The target is a DUF952 domain-containing protein from Anaerolineae, possibly one domain of the full protein.

Target sequence: MNIYHIVTAGTWREALEYGTYNADTLKNEGFIHCCTLTQIAGVKEMWFKGISDLLQLEIDPQLLSSDLKYEDSHQTGELFPHIYGPLNLDAVIKVTVCE

Starting minibinder: QPLREAEFEVPFRNDLDEDGEPLTVVTVRVTRDDETGRTRFEFELRRRGEPPSTLTVDLTAGGPTRRQDDPDAPFSQEGLAGYTLDAQVLLRRQ

All structures and changes in binding here are predicted by computation, and none is measured.

The first design replaces G with E at binder position 82, a helix residue that only grazes the target's H33. With this replacement, the binder likely ranks far below the starting sequence, which remains our reference. No reliable bound pose emerges. A long, charged side chain may find no room where glycine sits.

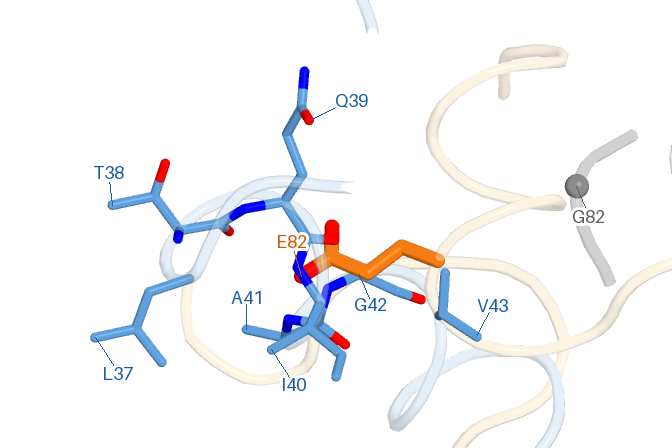
G to E at position 82, overlaid on the earlier pose near the target's L37 through V43, with the old side chain gray, the new one orange and target residues blue. In every panel, a dashed line is a polar contact in that particular model; the text goes by what most predictions agree on, which may be fewer bonds.

Consider E to K at position 78, where the binder's glutamate lies close to the like charge of the target's D24. Predicted binding worsens sharply, and the complex has no dependable pose. Reversing the charge ought to relieve repulsion, so we infer that glutamate offers something here that lysine cannot.

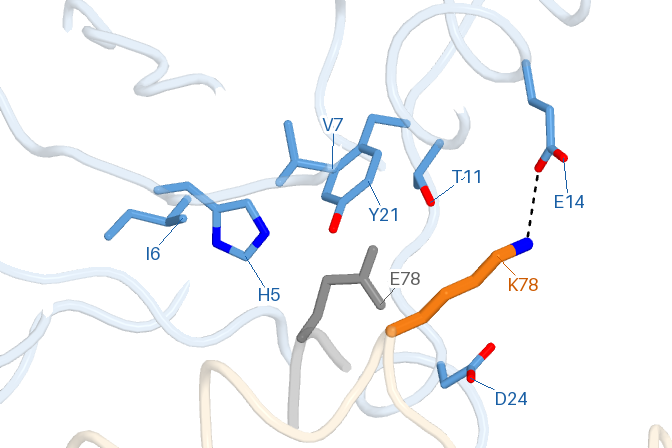
E to K at position 78, with the target's H5, I6, V7, T11, Y21 and D24.

Next is F to L at position 12, in a binder loop where the ring rests against the target's N28 and E29. As a result, predicted affinity decreases steeply, and the binder cannot be placed with confidence. Leucine is also hydrophobic, so the broad, flat face of the ring may be what matters.

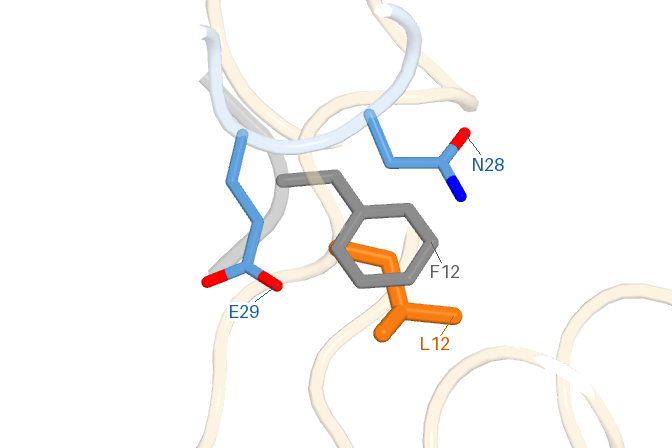
F to L at position 12, overlaid on the earlier pose beside the target's N28 and E29.

Now take G to A at position 79, a binder helix residue in slight contact with the target's T25. This replacement improves predicted affinity and becomes the reference. Alanine still only brushes T25, but the binder's A81 now meets the target's I6, and its L91 meets M46. The binder's E78 is no longer close to D24, while its N14 loses hydrogen bonds to the backbone of L26 and N28. Alanine favors helices more than glycine does, so it may steady the helix and adjust its seating at little cost in space.

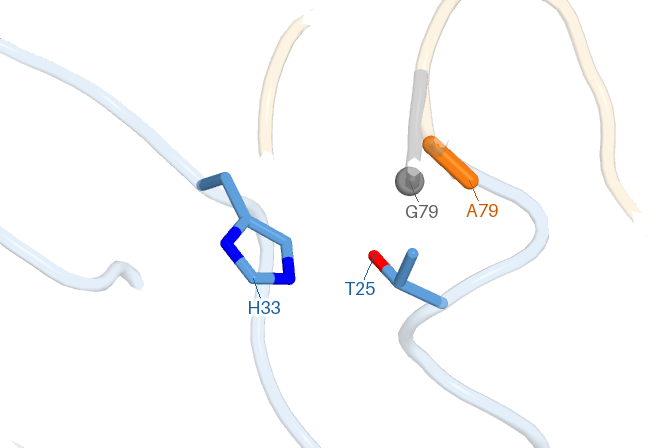
G to A at position 79, with the target's T25 and H33.

Position 61 of the binder is a loop alanine that just reaches the target's K49. If A to I is made here, the binder is expected to bind much worse. No trustworthy pose results. The branched side chain may crowd the target or distort the loop.

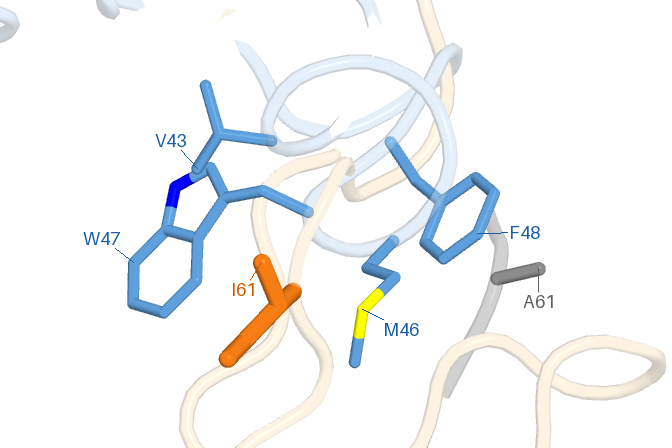
A to I at position 61, overlaid on the earlier pose near the target's V43, M46, W47 and F48.

Return to binder position 79, lightly touching the target's T25, and replace A with E. With glutamate there, the binder likely ranks far below the reference, and its placement becomes uncertain. The site seems to suit a small, neutral residue, and a carboxylate could also be repelled by the target's nearby E29.

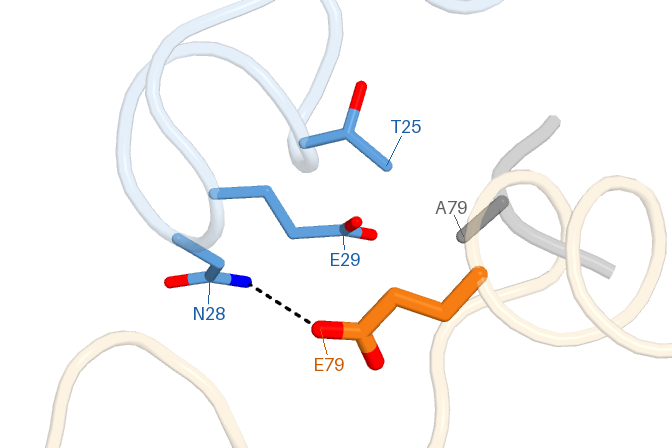
A to E at position 79, with the target's T25, N28 and E29.

Consider Q to S at position 1, the binder's amino terminus, which has no lasting contact with the target. Predicted binding improves, and the new reference carries S1 along with A79. Serine makes no lasting contact either. Elsewhere, the binder's T39 leaves the target's M46, and its Q77 leaves W47. These contacts do not explain the gain.

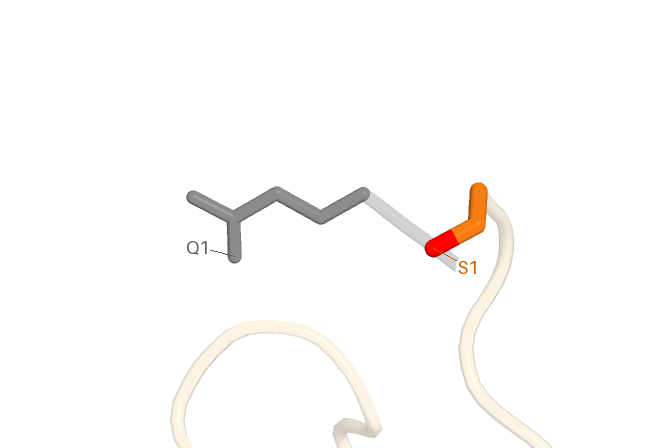
Q to S at position 1, with the earlier binder overlaid on the new pose and no target residue close enough to draw.

The next design makes G to L at position 62, a binder loop residue with no consistent target contact. As a result, computed affinity decreases greatly, and no convincing pose is found. Glycine can adopt backbone angles that other residues tolerate poorly, and this loop may depend on them.

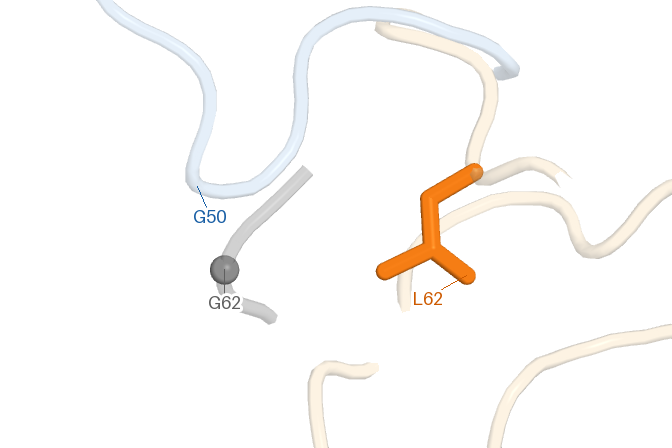
G to L at position 62, overlaid on the earlier pose near the target's G50.

Another binder loop residue that stays clear of the target is replaced by T to I at position 36. This leaves predicted affinity about as it is, and the reference keeps threonine. Isoleucine also stays clear, so the position probably has little bearing on the interface.

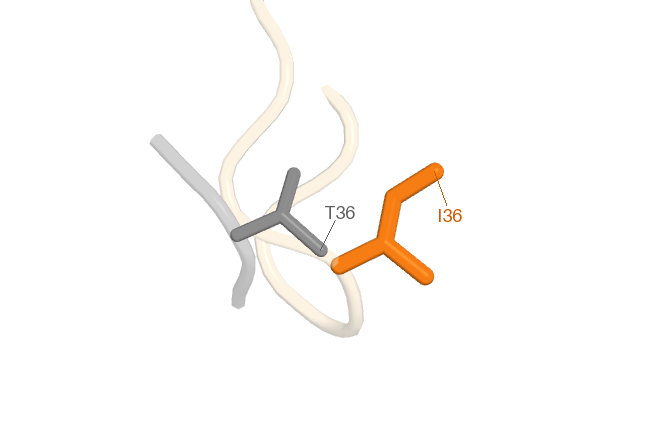
T to I at position 36, with the earlier binder overlaid on the new pose and no target residue within drawing range.

In the binder's first strand, F8 lies against the target's H74. If F to L is made at position 8, the binder is predicted to bind worse. Leucine still touches H74, and the binder's E9 gains a backbone hydrogen bond to it. However, the binder's E78 loses a hydrogen bond to the target's T8, and its A81 parts from I6. An aromatic ring may fit the histidine better and help hold the neighboring helix in place.

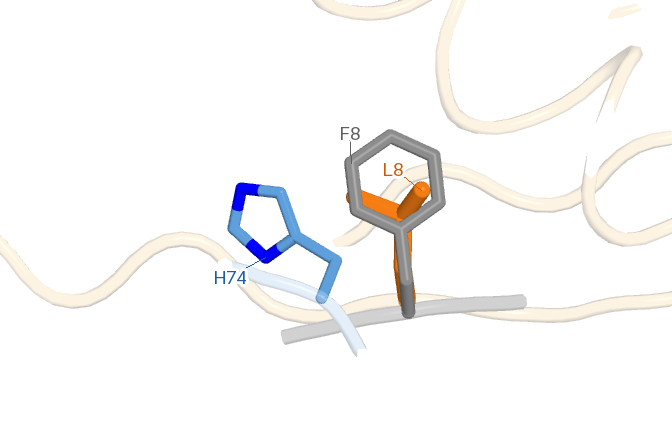
F to L at position 8, with the target's H74.

Now replace A with Q at position 87, a binder helix residue without a persistent target contact. With this change, the binder likely ranks far below the reference, and no secure pose appears. The contacts offer no explanation, although a longer side chain might disturb the binder's own packing.

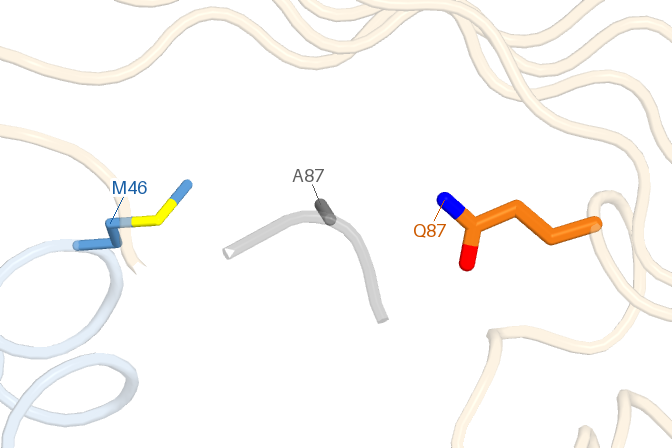
A to Q at position 87, overlaid on the earlier pose near the target's M46.

Consider L to A at position 80 in the same helix, where the reference leucine has no stable contact with the target. Predicted binding worsens greatly. Alanine does reach the target's W47, while the binder's S76 loses touch with D24. Leucine's bulk may support the position of the helix, and a new contact evidently need not mean a better design.

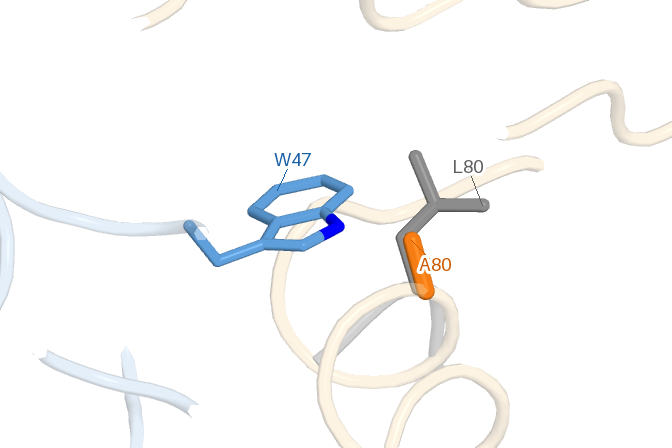
L to A at position 80, with the target's W47.

Next comes L to S at position 59, in the binder's fourth strand, where leucine leans on the target's W47. Predicted affinity roughly holds, and the reference keeps leucine. Serine only skims the target's M46. The binder's E9 gains a backbone hydrogen bond to H74, while its D86 stops packing there. This particular hydrophobic contact appears dispensable.

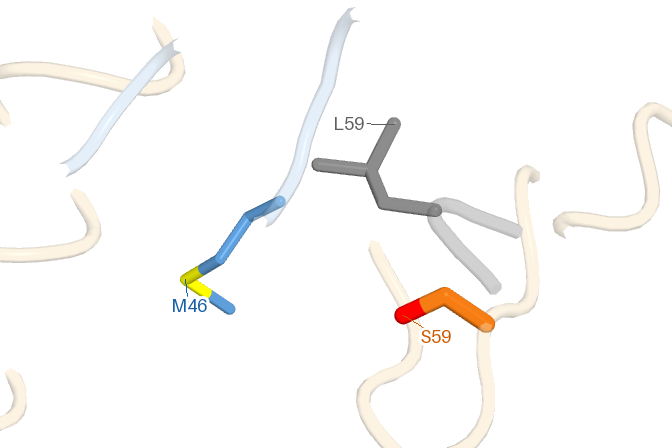
L to S at position 59, with the earlier binder overlaid on the new pose beside the target's M46.

In the current reference, the binder's E78 nestles against the target's V7 and T11, with hydrogen bonds to the side chains of T8 and T11 and the backbone of T8. Replacing E with Q at position 78 greatly weakens predicted affinity. Glutamine rests on the target's H5 instead and makes none of those bonds. The binder also loses its N14 hydrogen bond to N28 and its S76 contact with D24. Since the two side chains are similar in size, the carboxylate, a strong hydrogen bond acceptor, is probably the important feature.

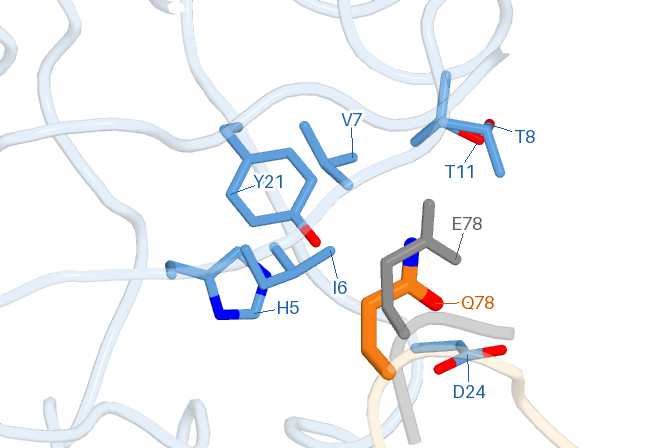
E to Q at position 78, with the target's H5 through T8, T11, Y21 and D24.

The same glutamate, bonded to the target's T8 and T11, can also be exchanged for a shorter amide. If E to N is made at position 78, the binder is expected to bind far worse. Asparagine keeps the bonds to T11 and the T8 backbone, but misses V7 and the T8 side chain. Other contacts shift too: the binder's R93 gains a salt bridge to the target's E78, and its L85 leaves C35. Lysine, glutamine and asparagine all fare poorly, which suggests that the site needs glutamate's charge, and perhaps its reach.

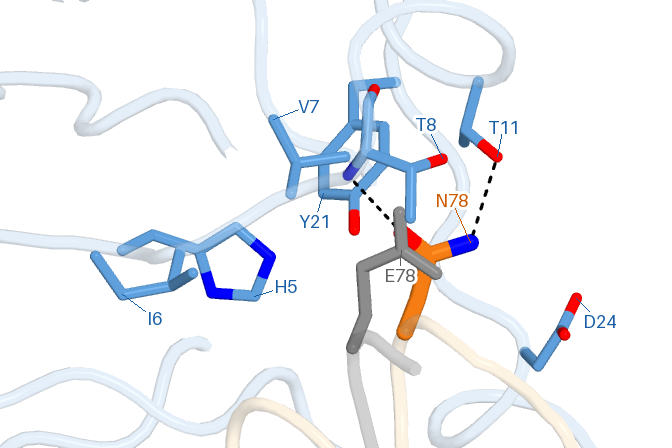
E to N at position 78, with the target's H5 through T8, T11, Y21 and D24.

Go back to the binder's loop glycine at position 62, which has no regular target contact, and replace G with A. With this replacement, the binder likely ranks far below the reference and has no well-defined pose. Even a methyl group fares as poorly as leucine, supporting the inference that the loop needs glycine's backbone freedom.

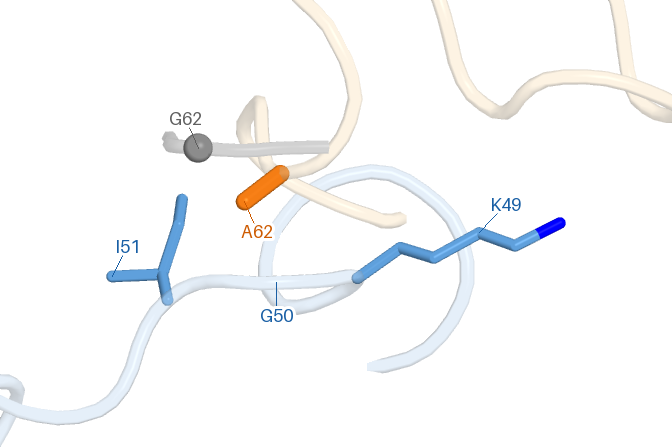
G to A at position 62, overlaid on the earlier pose near the target's K49, G50 and I51.

Consider V to Y at position 89, where the binder's helix presses against the target's T76, E78 and F80. Predicted binding improves, and this design becomes the reference. Tyrosine keeps those partners and extends to the target's Q39. The binder loses the salt bridge from R92 to the target's E78 and the hydrogen bond from R93 to the T76 backbone. The larger ring probably covers this partly aromatic, partly polar patch well enough to outweigh those losses.

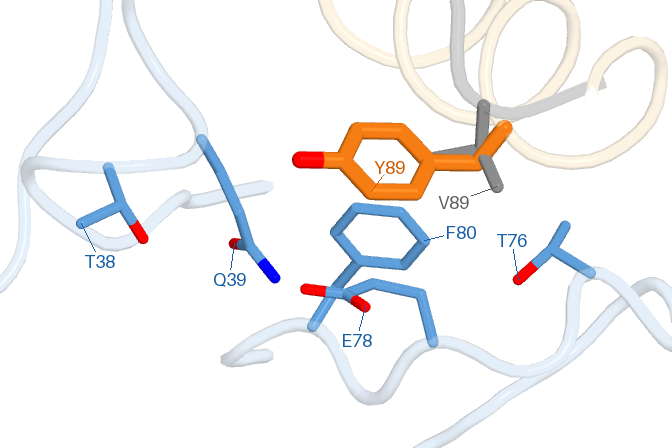
V to Y at position 89, with the target's T38, Q39, T76, E78 and F80.

The best design overall combines G to A at position 79, Q to S at position 1 and V to Y at position 89. It is predicted to bind far better than the starting sequence, with a confidently modelled interface.

Final sequence: SPLREAEFEVPFRNDLDEDGEPLTVVTVRVTRDDETGRTRFEFELRRRGEPPSTLTVDLTAGGPTRRQDDPDAPFSQEALAGYTLDAQYLLRRQ

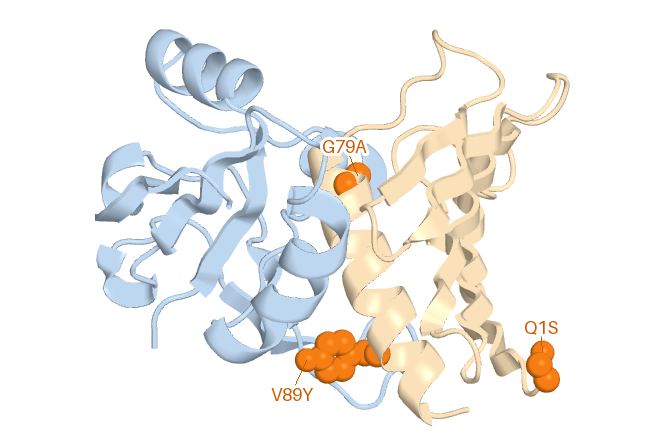
The final complex, with the target pale blue, the binder pale orange and the side chains that differ from the start as orange spheres.

For this target, the predictions favor a binder helix held at both ends. Near one end, binder position 78 needs glutamate to hydrogen-bond with the target's T8 and T11. Near the other, position 89 does better with tyrosine, spanning the target's Q39, T76, E78 and F80. Between them, the binder's Y83 bonds to E29, and its L85 sits among C35, Q39, V43 and F80, although neither is tested by replacement. Outside the helix, phenylalanine is favored over leucine at binder position 8, against the target's H74, and at position 12, against N28.

The predictions also favor keeping small residues small: alanine at binder positions 61, 79 and 87, and glycine at 62 and 82. Position 80, which meets the target's W47 in the final design, does much better with leucine than alanine. Positions 36 and 59 tolerate the replacements tried, and serine is favored at position 1 for reasons the contacts leave open. The changes to avoid are removing the carboxylate at 78, giving up the rings at 8 and 12, shrinking 80, and adding bulk or charge at the small positions, even those that hardly touch the target.